The target is the IIA subunit of a lactose/cellobiose-specific phosphotransferase system from Lactobacillaceae, part of the machinery bacteria use to import sugars. The site of interest lies along its helices, where nonpolar side chains sit among charged and polar ones.

Target sequence: MEGLEEICFEIISHSGQSKGLLMEAVTDSRAEHPDYSAIETMLKDARDELKVAQKAHLKVLSDFAQSGQGDAVNPLYIHAEDQMMSAEIFLDLLSELITTNKELQEIKQQL

The binder is a nanobody of 113 residues, with this starting sequence: QVQLVESGGGLVQPGRSLRLSCAASGYTSIIPDRAWYRQAPGKQRELVASIIMVDPIYYADSVKGRFTISRDNGKNTVYLQMNSLKPEDTAVYYCNVIDYGYWGQGTQVTVSS

This is the structural model for those sequences.
């Protein structure tokens, strides 16, 4: 498939940017005075980055279906798949962790 | 926590060479991928070269044949060998850990007579 390296780089790069934003949001949610509005913006941006990776991933799947190359082992594509899956897990889990941190801040204020 | 340390920048004359290093350290053991970006004064940051796993997969047209990205076997260090430097290569060079969106502080490269 032509352009596979370029598409895999897009998947990996946007997945990485999403994970970076999510990790920063978790760190900010533990700050002494968290800015939850800024944190929600980071979450939205992380979701948008992941959507770019997912769109590129769908293009690869579509090209494989048309070409019949979907059965071939490609280490670069496997790596891209792993990085996108890790970003999807990060989004799900770290969003929950941020919610937990918010609840902890509220409890600490009542003590 | 993950840290990136870029080194190897400096002031050199046109036609000379520099080798930049990007050393990663910290608690992440699964960060194989690196990219070098550069930003000249008044310009947007641009991708210069990238290495995915052990394979260089990208060079900007302006640096092809002059720059080589590589990594140390078994180390979290990636290099950018910059040969035949030109004044237009003057920029702050940044290393990026692609897999997690981490950026270094940058290292200045100045190519001037």
């Amino acid at each position: 498939m032509e352009g596979l390296e370029e598409i895999c780089f897009e998947i990996i790069s946007h997945s990485g940017q999403s994970k970076g934003l999510l990790m920063e949001a978790v760190t900010d949610s533990r700050a002494e005075h968290p800015d939850y509005s800024a944190i929600e913006t980071m979450l939205k941006d992380a979701r948008d980055e992941l959507k770019v990776a997912q769109k590129a991933h769908l293009k690869v799947l579509s090209d494989f279906a048309q070409s019949g190359q979907g059965d071939a082992v490609n280490p670069l594509y496997i790596h891209a798949e792993d990085q996108m899956m890790s970003a999807e897990i990060f989004l799900d889990l770290l969003s929950e962790l941020i919610t937990t941190n918010k609840e902890l801040q509220e409890i600490k204020q009542q003590l | 926590q993950v840290q990136l340390v870029e080194s190897g920048g400096g002031l050199v004359q046109p036609g000379r060479s520099l080798r930049l290093s990007c050393a990663a350290s910290g608690y992440t053991s699964i960060i194989p991928d690196r990219a070098w970006y550069r930003q000249a004064p008044g310009k947007q940051r641009e991708l210069v070269a990238s290495i995915i796993m052990v394979d260089p997969i990208y060079y900007a047209d302006s640096v092809k044949g002059r720059f080589t990205i590589s990594r140390d076997n078994g180390k979290n260090t990636v290099y950018l060998q910059m040969n035949s430097l030109k004044p237009e290569d003057t920029a702050v060079y940044y290393c990026n850990v692609i897999d997690y969106g981490y950026w270094g502080q940058g290292t200045q490269v100045t190519v001037s007579s």

Residues are numbered sequentially along each chain, not by an antibody convention. All structures and binding changes described here are computed predictions, not experimental observations. Each design mutates the working design, meaning the best so far, and is compared with it.

## Design 1: position 100

The binder bearing phenylalanine in place of Tyr100 is predicted to perform like the working design. In CDR3, the tyrosine rests against the target's Met23. Phenylalanine, which lacks the hydroxyl, instead meets the target's Lys19 and Phe90 and forms a backbone hydrogen bond with its Gly20. Either ring appears to serve, and Tyr100 stays.

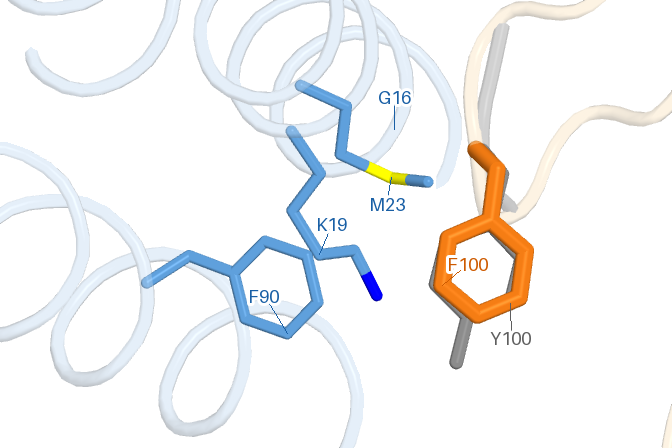
Phenylalanine (new side chain, orange) in place of Tyr100 (old side chain, gray), with the target's Gly16, Lys19, Met23 and Phe90 in blue. In every panel, a dashed line is a polar contact in that particular model; only those that persist from model to model count as bonds in the text.

## Design 2: position 33

With glutamine in place of Asp33, the variant is predicted to be a far weaker binder. This CDR1 aspartate lies against the target's His79 and hydrogen-bonds to it. The variant cannot be placed reliably on the target, so its contacts are unknown, but a longer, neutral side chain may be a poor partner for the histidine. Asp33 stays.

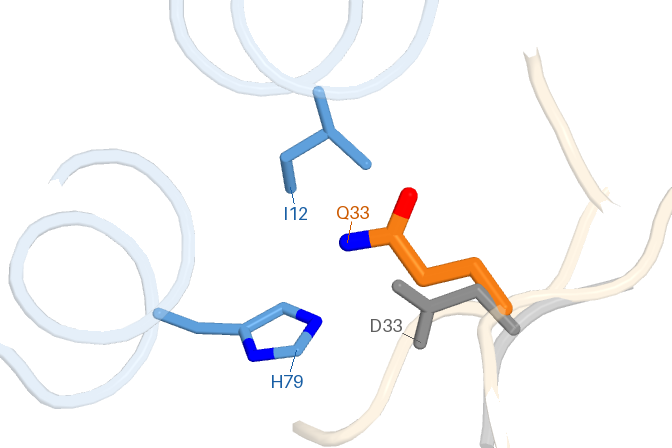
Glutamine in place of Asp33, laid onto the earlier design's pose, with the target's Ile12 and His79.

## Design 3: position 33

As a result of placing glycine at the position of Asp33, predicted affinity falls. Glycine has no side chain and makes no lasting contact. The binder's Asp99 takes up a hydrogen bond to the target's His79, and its Ser50 and Ile98 reach the target's Phe9, but these apparently fail to compensate. The aspartate is kept.

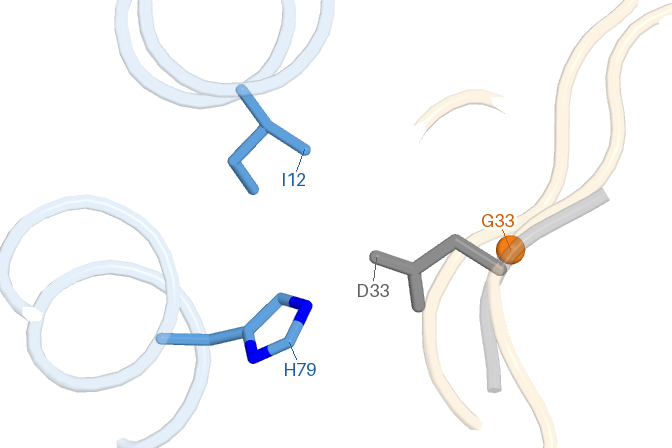
Glycine in place of Asp33, with the target's Ile12 and His79.

## Design 4: position 57

If the binder takes threonine in place of Ile57, its engagement with the target is expected to be preserved. The CDR2 isoleucine touches the target's Phe9, whereas the smaller, polar threonine only grazes the target's Glu5. The binder's Ile98 gains contact with Phe9, perhaps offsetting the loss. The working design is unchanged.

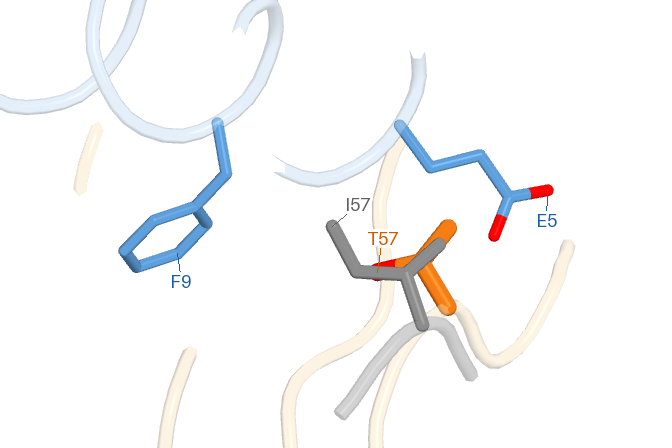
Threonine in place of Ile57, with the target's Glu5 and Phe9.

## Design 5: position 57

Where lysine is put in place of Ile57, predicted affinity climbs. The side chain gives up the target's Phe9 and forms a salt bridge with its Glu5. Pairing opposite charges, which neither isoleucine nor threonine can do, plausibly outweighs the loss of contact between the binder's Ile52 and the target's Ile12 and Leu76. Lys57 joins the working design.

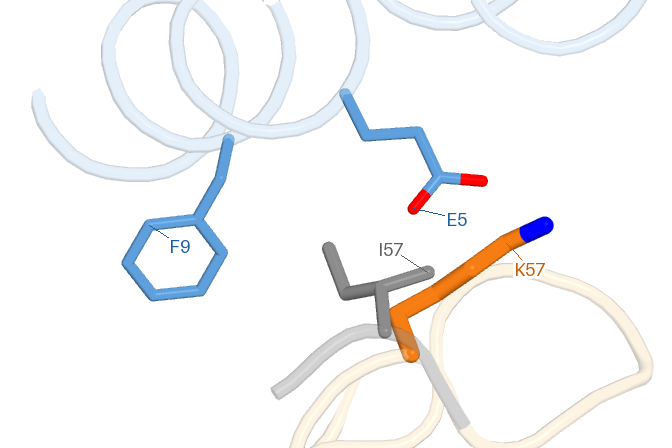
Lysine in place of Ile57, with the target's Glu5 and Phe9.

## Design 6: positions 58, 98 and 100

The binder bearing leucine in place of Tyr58, valine in place of Ile98 and phenylalanine in place of Tyr100 is predicted to outperform the working design. In CDR2, Tyr58 has no stable contact, but leucine settles against the target's Glu5, Glu6 and Phe9. In CDR3, valine keeps isoleucine's contacts with the target's Phe9, Ile12 and Ser13, while Phe100 keeps the target's Met23 but releases its Lys19 and Gly20.

Elsewhere, the binder's Pro32, Asp33 and Ser50 gain contact with the target's His79, Ile12 and Phe9, respectively. This comparison cannot divide the credit among the three mutations, and all are carried forward.

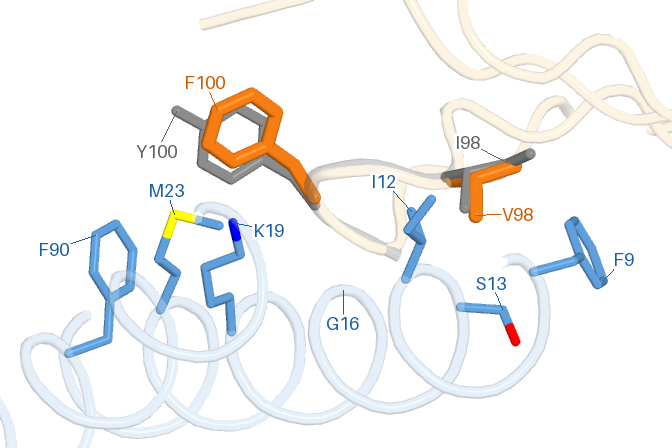
Valine in place of Ile98 and phenylalanine in place of Tyr100, with target residues including Phe9, Ile12, Ser13, Lys19 and Met23.

## Design 7: position 53

With valine in place of Met53, the variant is a weaker binder in the prediction. The long, flexible CDR2 methionine spans the target's Leu76 and His79; valine reaches only His79. The binder's Val54 picks up the target's Pro75 and Leu76, but its Pro32 and Asp33 lose the contacts just gained. Reach seems to matter here, and Met53 stays.

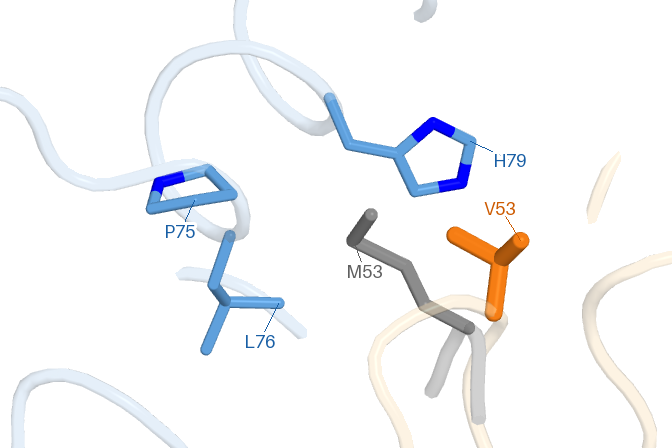
Valine in place of Met53, with the target's Pro75, Leu76 and His79.

## Design 8: position 98

As a result of having glycine in place of Val98, much of the predicted affinity is lost. Valine fits against the target's Phe9, Ile12 and Ser13, whereas glycine merely brushes its Gly16. The binder's Ile52 reaches Ile12, but its Pro32, Asp33 and Pro56 each lose contact. Removing the side chain probably leaves a nonpolar patch uncovered and may loosen the loop. Val98 is retained.

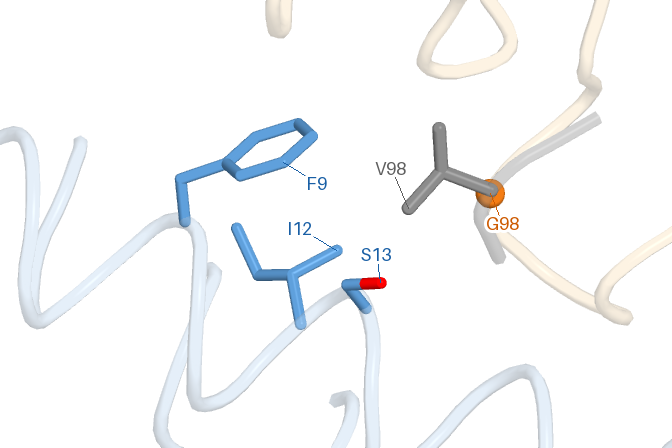
Glycine in place of Val98, with the target's Phe9, Ile12 and Ser13.

## Design 9: position 56

If the binder takes isoleucine in place of Pro56, its engagement will likely be enhanced, according to the prediction. Both CDR2 residues touch the target's Glu5 and Leu76, and the binder's Pro32, Asp33 and Ile52 each lose contact, so the contacts do not explain the gain. Isoleucine may offer a better nonpolar fit or free the backbone from proline's constraint. Ile56 enters the working design.

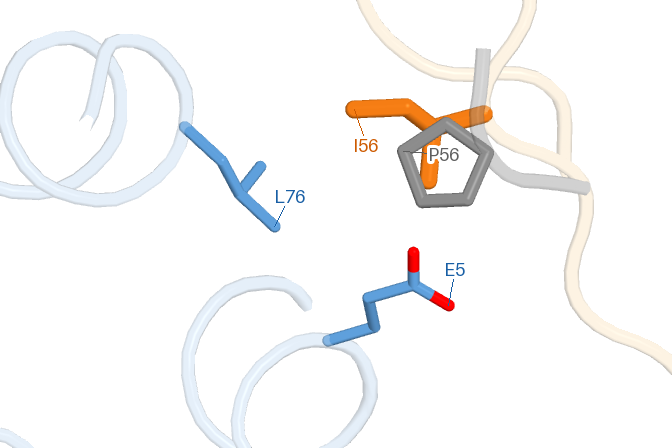
Isoleucine in place of Pro56, with the target's Glu5 and Leu76.

## Design 10: position 54

Where isoleucine is put in place of Val54, predicted affinity is preserved. Neither side chain at this CDR2 position stays in contact with the target, so the extra carbon presumably has nothing to act on. Val54 remains.

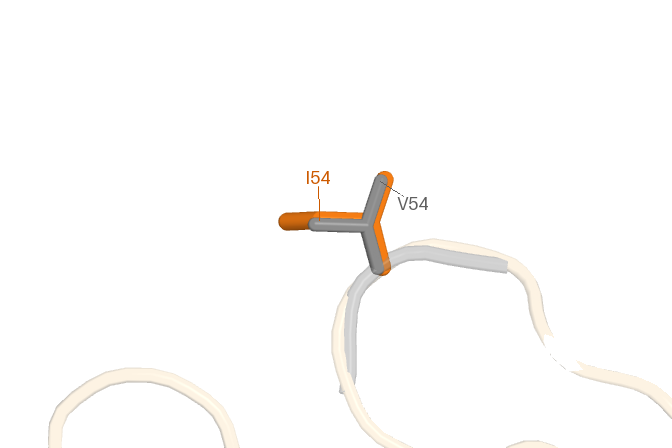
Isoleucine in place of Val54, with no target residue close enough to be drawn.

## Design 11: positions 35, 50 and 100

The binder bearing proline in place of Ala35, methionine in place of Ser50 and tyrosine in place of Phe100 is predicted to fall far short of the working design. Position 35, in CDR1, loses its faint contact with the target's Phe9, and position 50, in CDR2, moves from Phe9 to the target's Ile12. Position 100, which in the working design now meets the target's Lys19 and Phe90, only skims its Met23.

The whole binder shifts, separating its Ile56 from the target's Glu5 and Leu76, and its Leu58 from the target's Glu6. Proline could distort the backbone and methionine could crowd the interface, but neither effect is isolated. None of the mutations is kept.

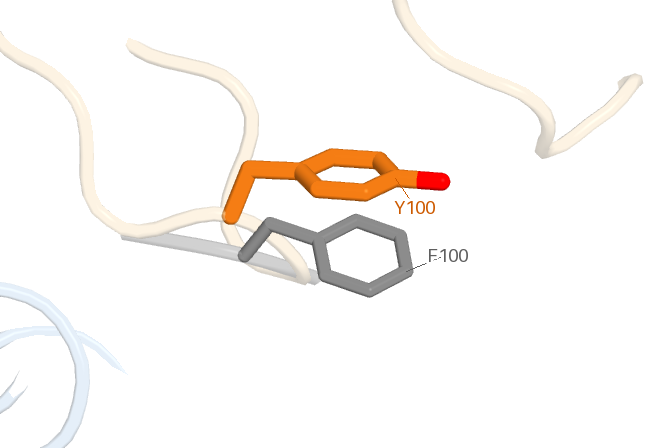
Tyrosine in place of Phe100, with the old binder laid onto the new pose and no target residue close enough to be drawn.

## Design 12: position 52

With leucine in place of Ile52, the variant is predicted to be an equally effective binder. This CDR2 position keeps the target's Phe9 and adds its Leu76, while the binder's Pro32 and Asp33 regain contact with the target's His79 and Ile12. Additional contacts thus need not improve a design, and either isomer seems to fit. Ile52 stays.

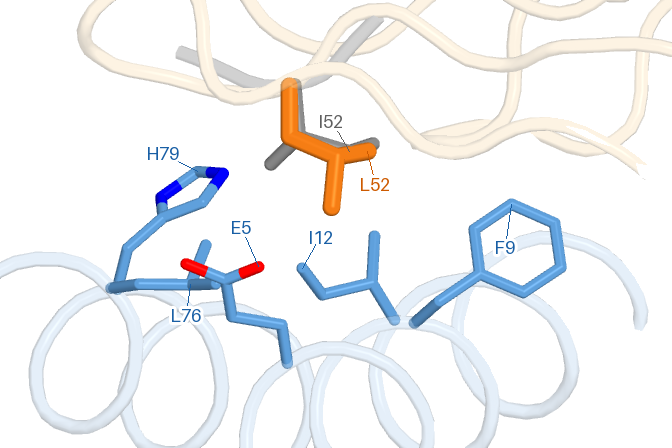
Leucine in place of Ile52, with target residues including Phe9, Ile12, Leu76 and His79.

## Design 13: positions 33, 99 and 101

As a result of glutamate in place of Asp33, valine in place of Asp99 and aspartate in place of Gly101, predicted affinity drops sharply. In the working design, Asp33 hydrogen-bonds to the target's His79, while the CDR3 backbone at Asp99 and Gly101 bonds to the target's Lys19 and Gly16. No dependable binding arrangement emerges for the variant. The mutations may disturb any of these bonds, and all are discarded.

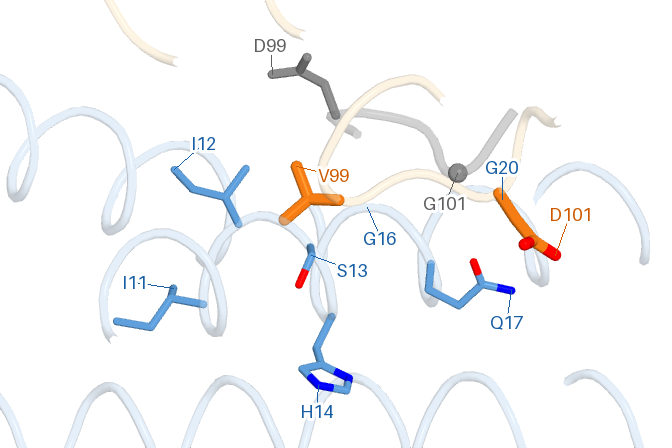
Valine in place of Asp99 and aspartate in place of Gly101, laid onto the earlier design's pose, with target residues including Ile12, Ser13, Gly16, Gln17 and Gly20.

## Design 14: position 50

If the binder takes arginine in place of Ser50, its engagement is expected to be severely impaired. Arginine keeps serine's contact with the target's Phe9 and adds a salt bridge with its Glu6, and the binder's Phe100 gains a backbone hydrogen bond with the target's Gly20. However, the binder's Ile56 and Leu58 both leave the target's Glu5, and Leu58 also leaves Phe9. The bulky side chain probably displaces its neighbors at a cost the salt bridge cannot repay. Ser50 stays.

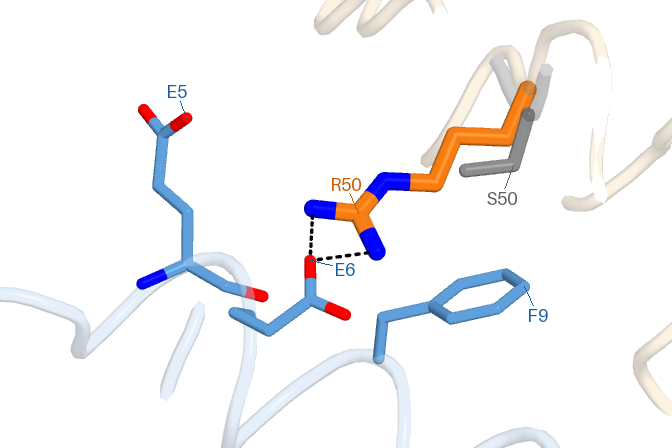
Arginine in place of Ser50, with the target's Glu5, Glu6 and Phe9.

## Design 15: positions 58, 99 and 101

Where the binder has phenylalanine in place of Leu58, lysine in place of Asp99 and glutamine in place of Gly101, predicted affinity falls steeply. Phe58 keeps the target's Glu5 and Phe9 but loses its Glu6. Lys99 forfeits the backbone bond to the target's Lys19 and makes only glancing contacts. Gln101 trades the backbone bond with the target's Gly16 for hydrogen bonds to its Ser13 and contact with its Gly16 and Gln17.

The binder's Val98 also loses Phe9 and Ser13, and its Ile56 loses Glu5. A poorly seated CDR3 is a plausible cause, though no single mutation can be blamed. The working design stands.

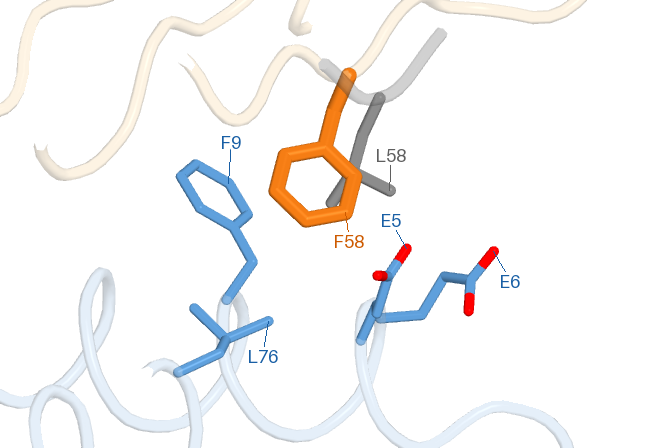
Phenylalanine in place of Leu58, with the target's Glu5, Glu6, Phe9 and Leu76.

## Design 16: position 58

The binder bearing tyrosine in place of Leu58 is predicted to underperform the working design. Leucine lies against the target's Glu5, Glu6 and Phe9, while tyrosine makes only marginal contact with Glu6. This reversal isolates one mutation from design 6 and suggests that the compact leucine contributed to that gain. Leu58 is kept.

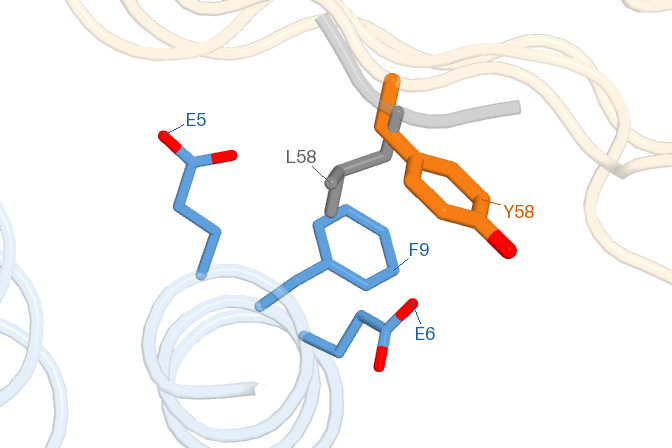
Tyrosine in place of Leu58, with the target's Glu5, Glu6 and Phe9.

## Design 17: position 50

With isoleucine in place of Ser50, the variant is predicted to be a much weaker binder. Isoleucine still touches the target's Phe9, but the binder moves. Its Arg45 forms a salt bridge with the target's Glu24, and its Val98 and Trp103 hydrogen-bond to the target's Lys19 and Gly20. Meanwhile, its Ile56 loses the target's Glu5 and Leu76, and its Leu58 loses Glu6. As with methionine and arginine, a larger residue here accompanies disrupted CDR2 contacts, suggesting limited room. Ser50 remains.

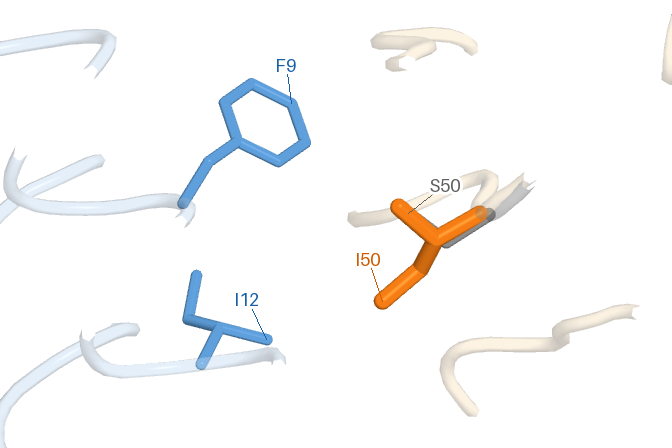
Isoleucine in place of Ser50, with the old binder laid onto the new pose and the target's Phe9 and Ile12 drawn.

## The resulting binder

The best design overall is design 9, which differs from the start by Ile56, Lys57, Leu58, Val98 and Phe100. It is predicted to bind far better than the starting nanobody, and its modelled interface carries moderate confidence.

Final sequence: QVQLVESGGGLVQPGRSLRLSCAASGYTSIIPDRAWYRQAPGKQRELVASIIMVDIKLYADSVKGRFTISRDNGKNTVYLQMNSLKPEDTAVYYCNVVDFGYWGQGTQVTVSS

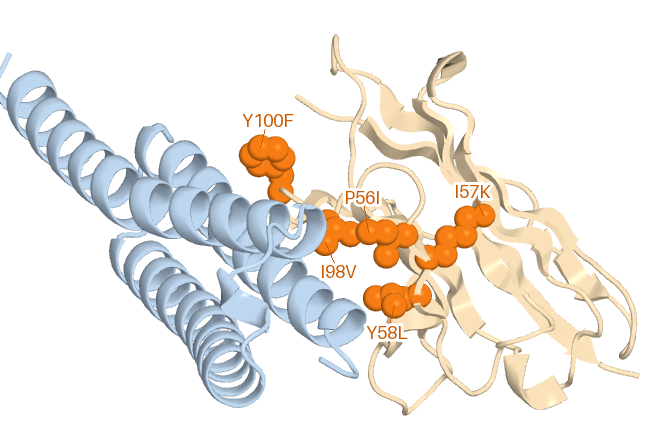
The final complex, with the target in pale blue, the binder in pale orange and the side chains that differ from the start as orange spheres.

## What the predictions favor

The predictions favor close nonpolar packing around the target's Phe9, which meets the binder's Leu47, Ser50, Ile52, Leu58 and Val98. Leucine is preferred to tyrosine at binder position 58, position 52 accepts isoleucine or leucine, and position 98 does well with a branched nonpolar residue that also covers the target's Ile12 and Ser13. Toward the target's Leu76, methionine is favored over valine at binder position 53, and isoleucine over proline at 56. Lysine is favored at 57, although its salt bridge with the target's Glu5 is not evident in the final model.

The favored polar contacts join the binder's Asp33 to the target's His79, and the backbone of the binder's Asp99 and Gly101 to the target's Lys19 and Gly16. Positions 99 and 101 change only in combinations, so their individual requirements remain uncertain. Either phenylalanine or tyrosine appears acceptable at binder position 100.

The predictions argue against enlarging the binder's Ser50, replacing its Asp33 or removing the side chain at position 98. They also disfavor new salt bridges and hydrogen bonds that come at the expense of the packing around binder positions 56 and 58.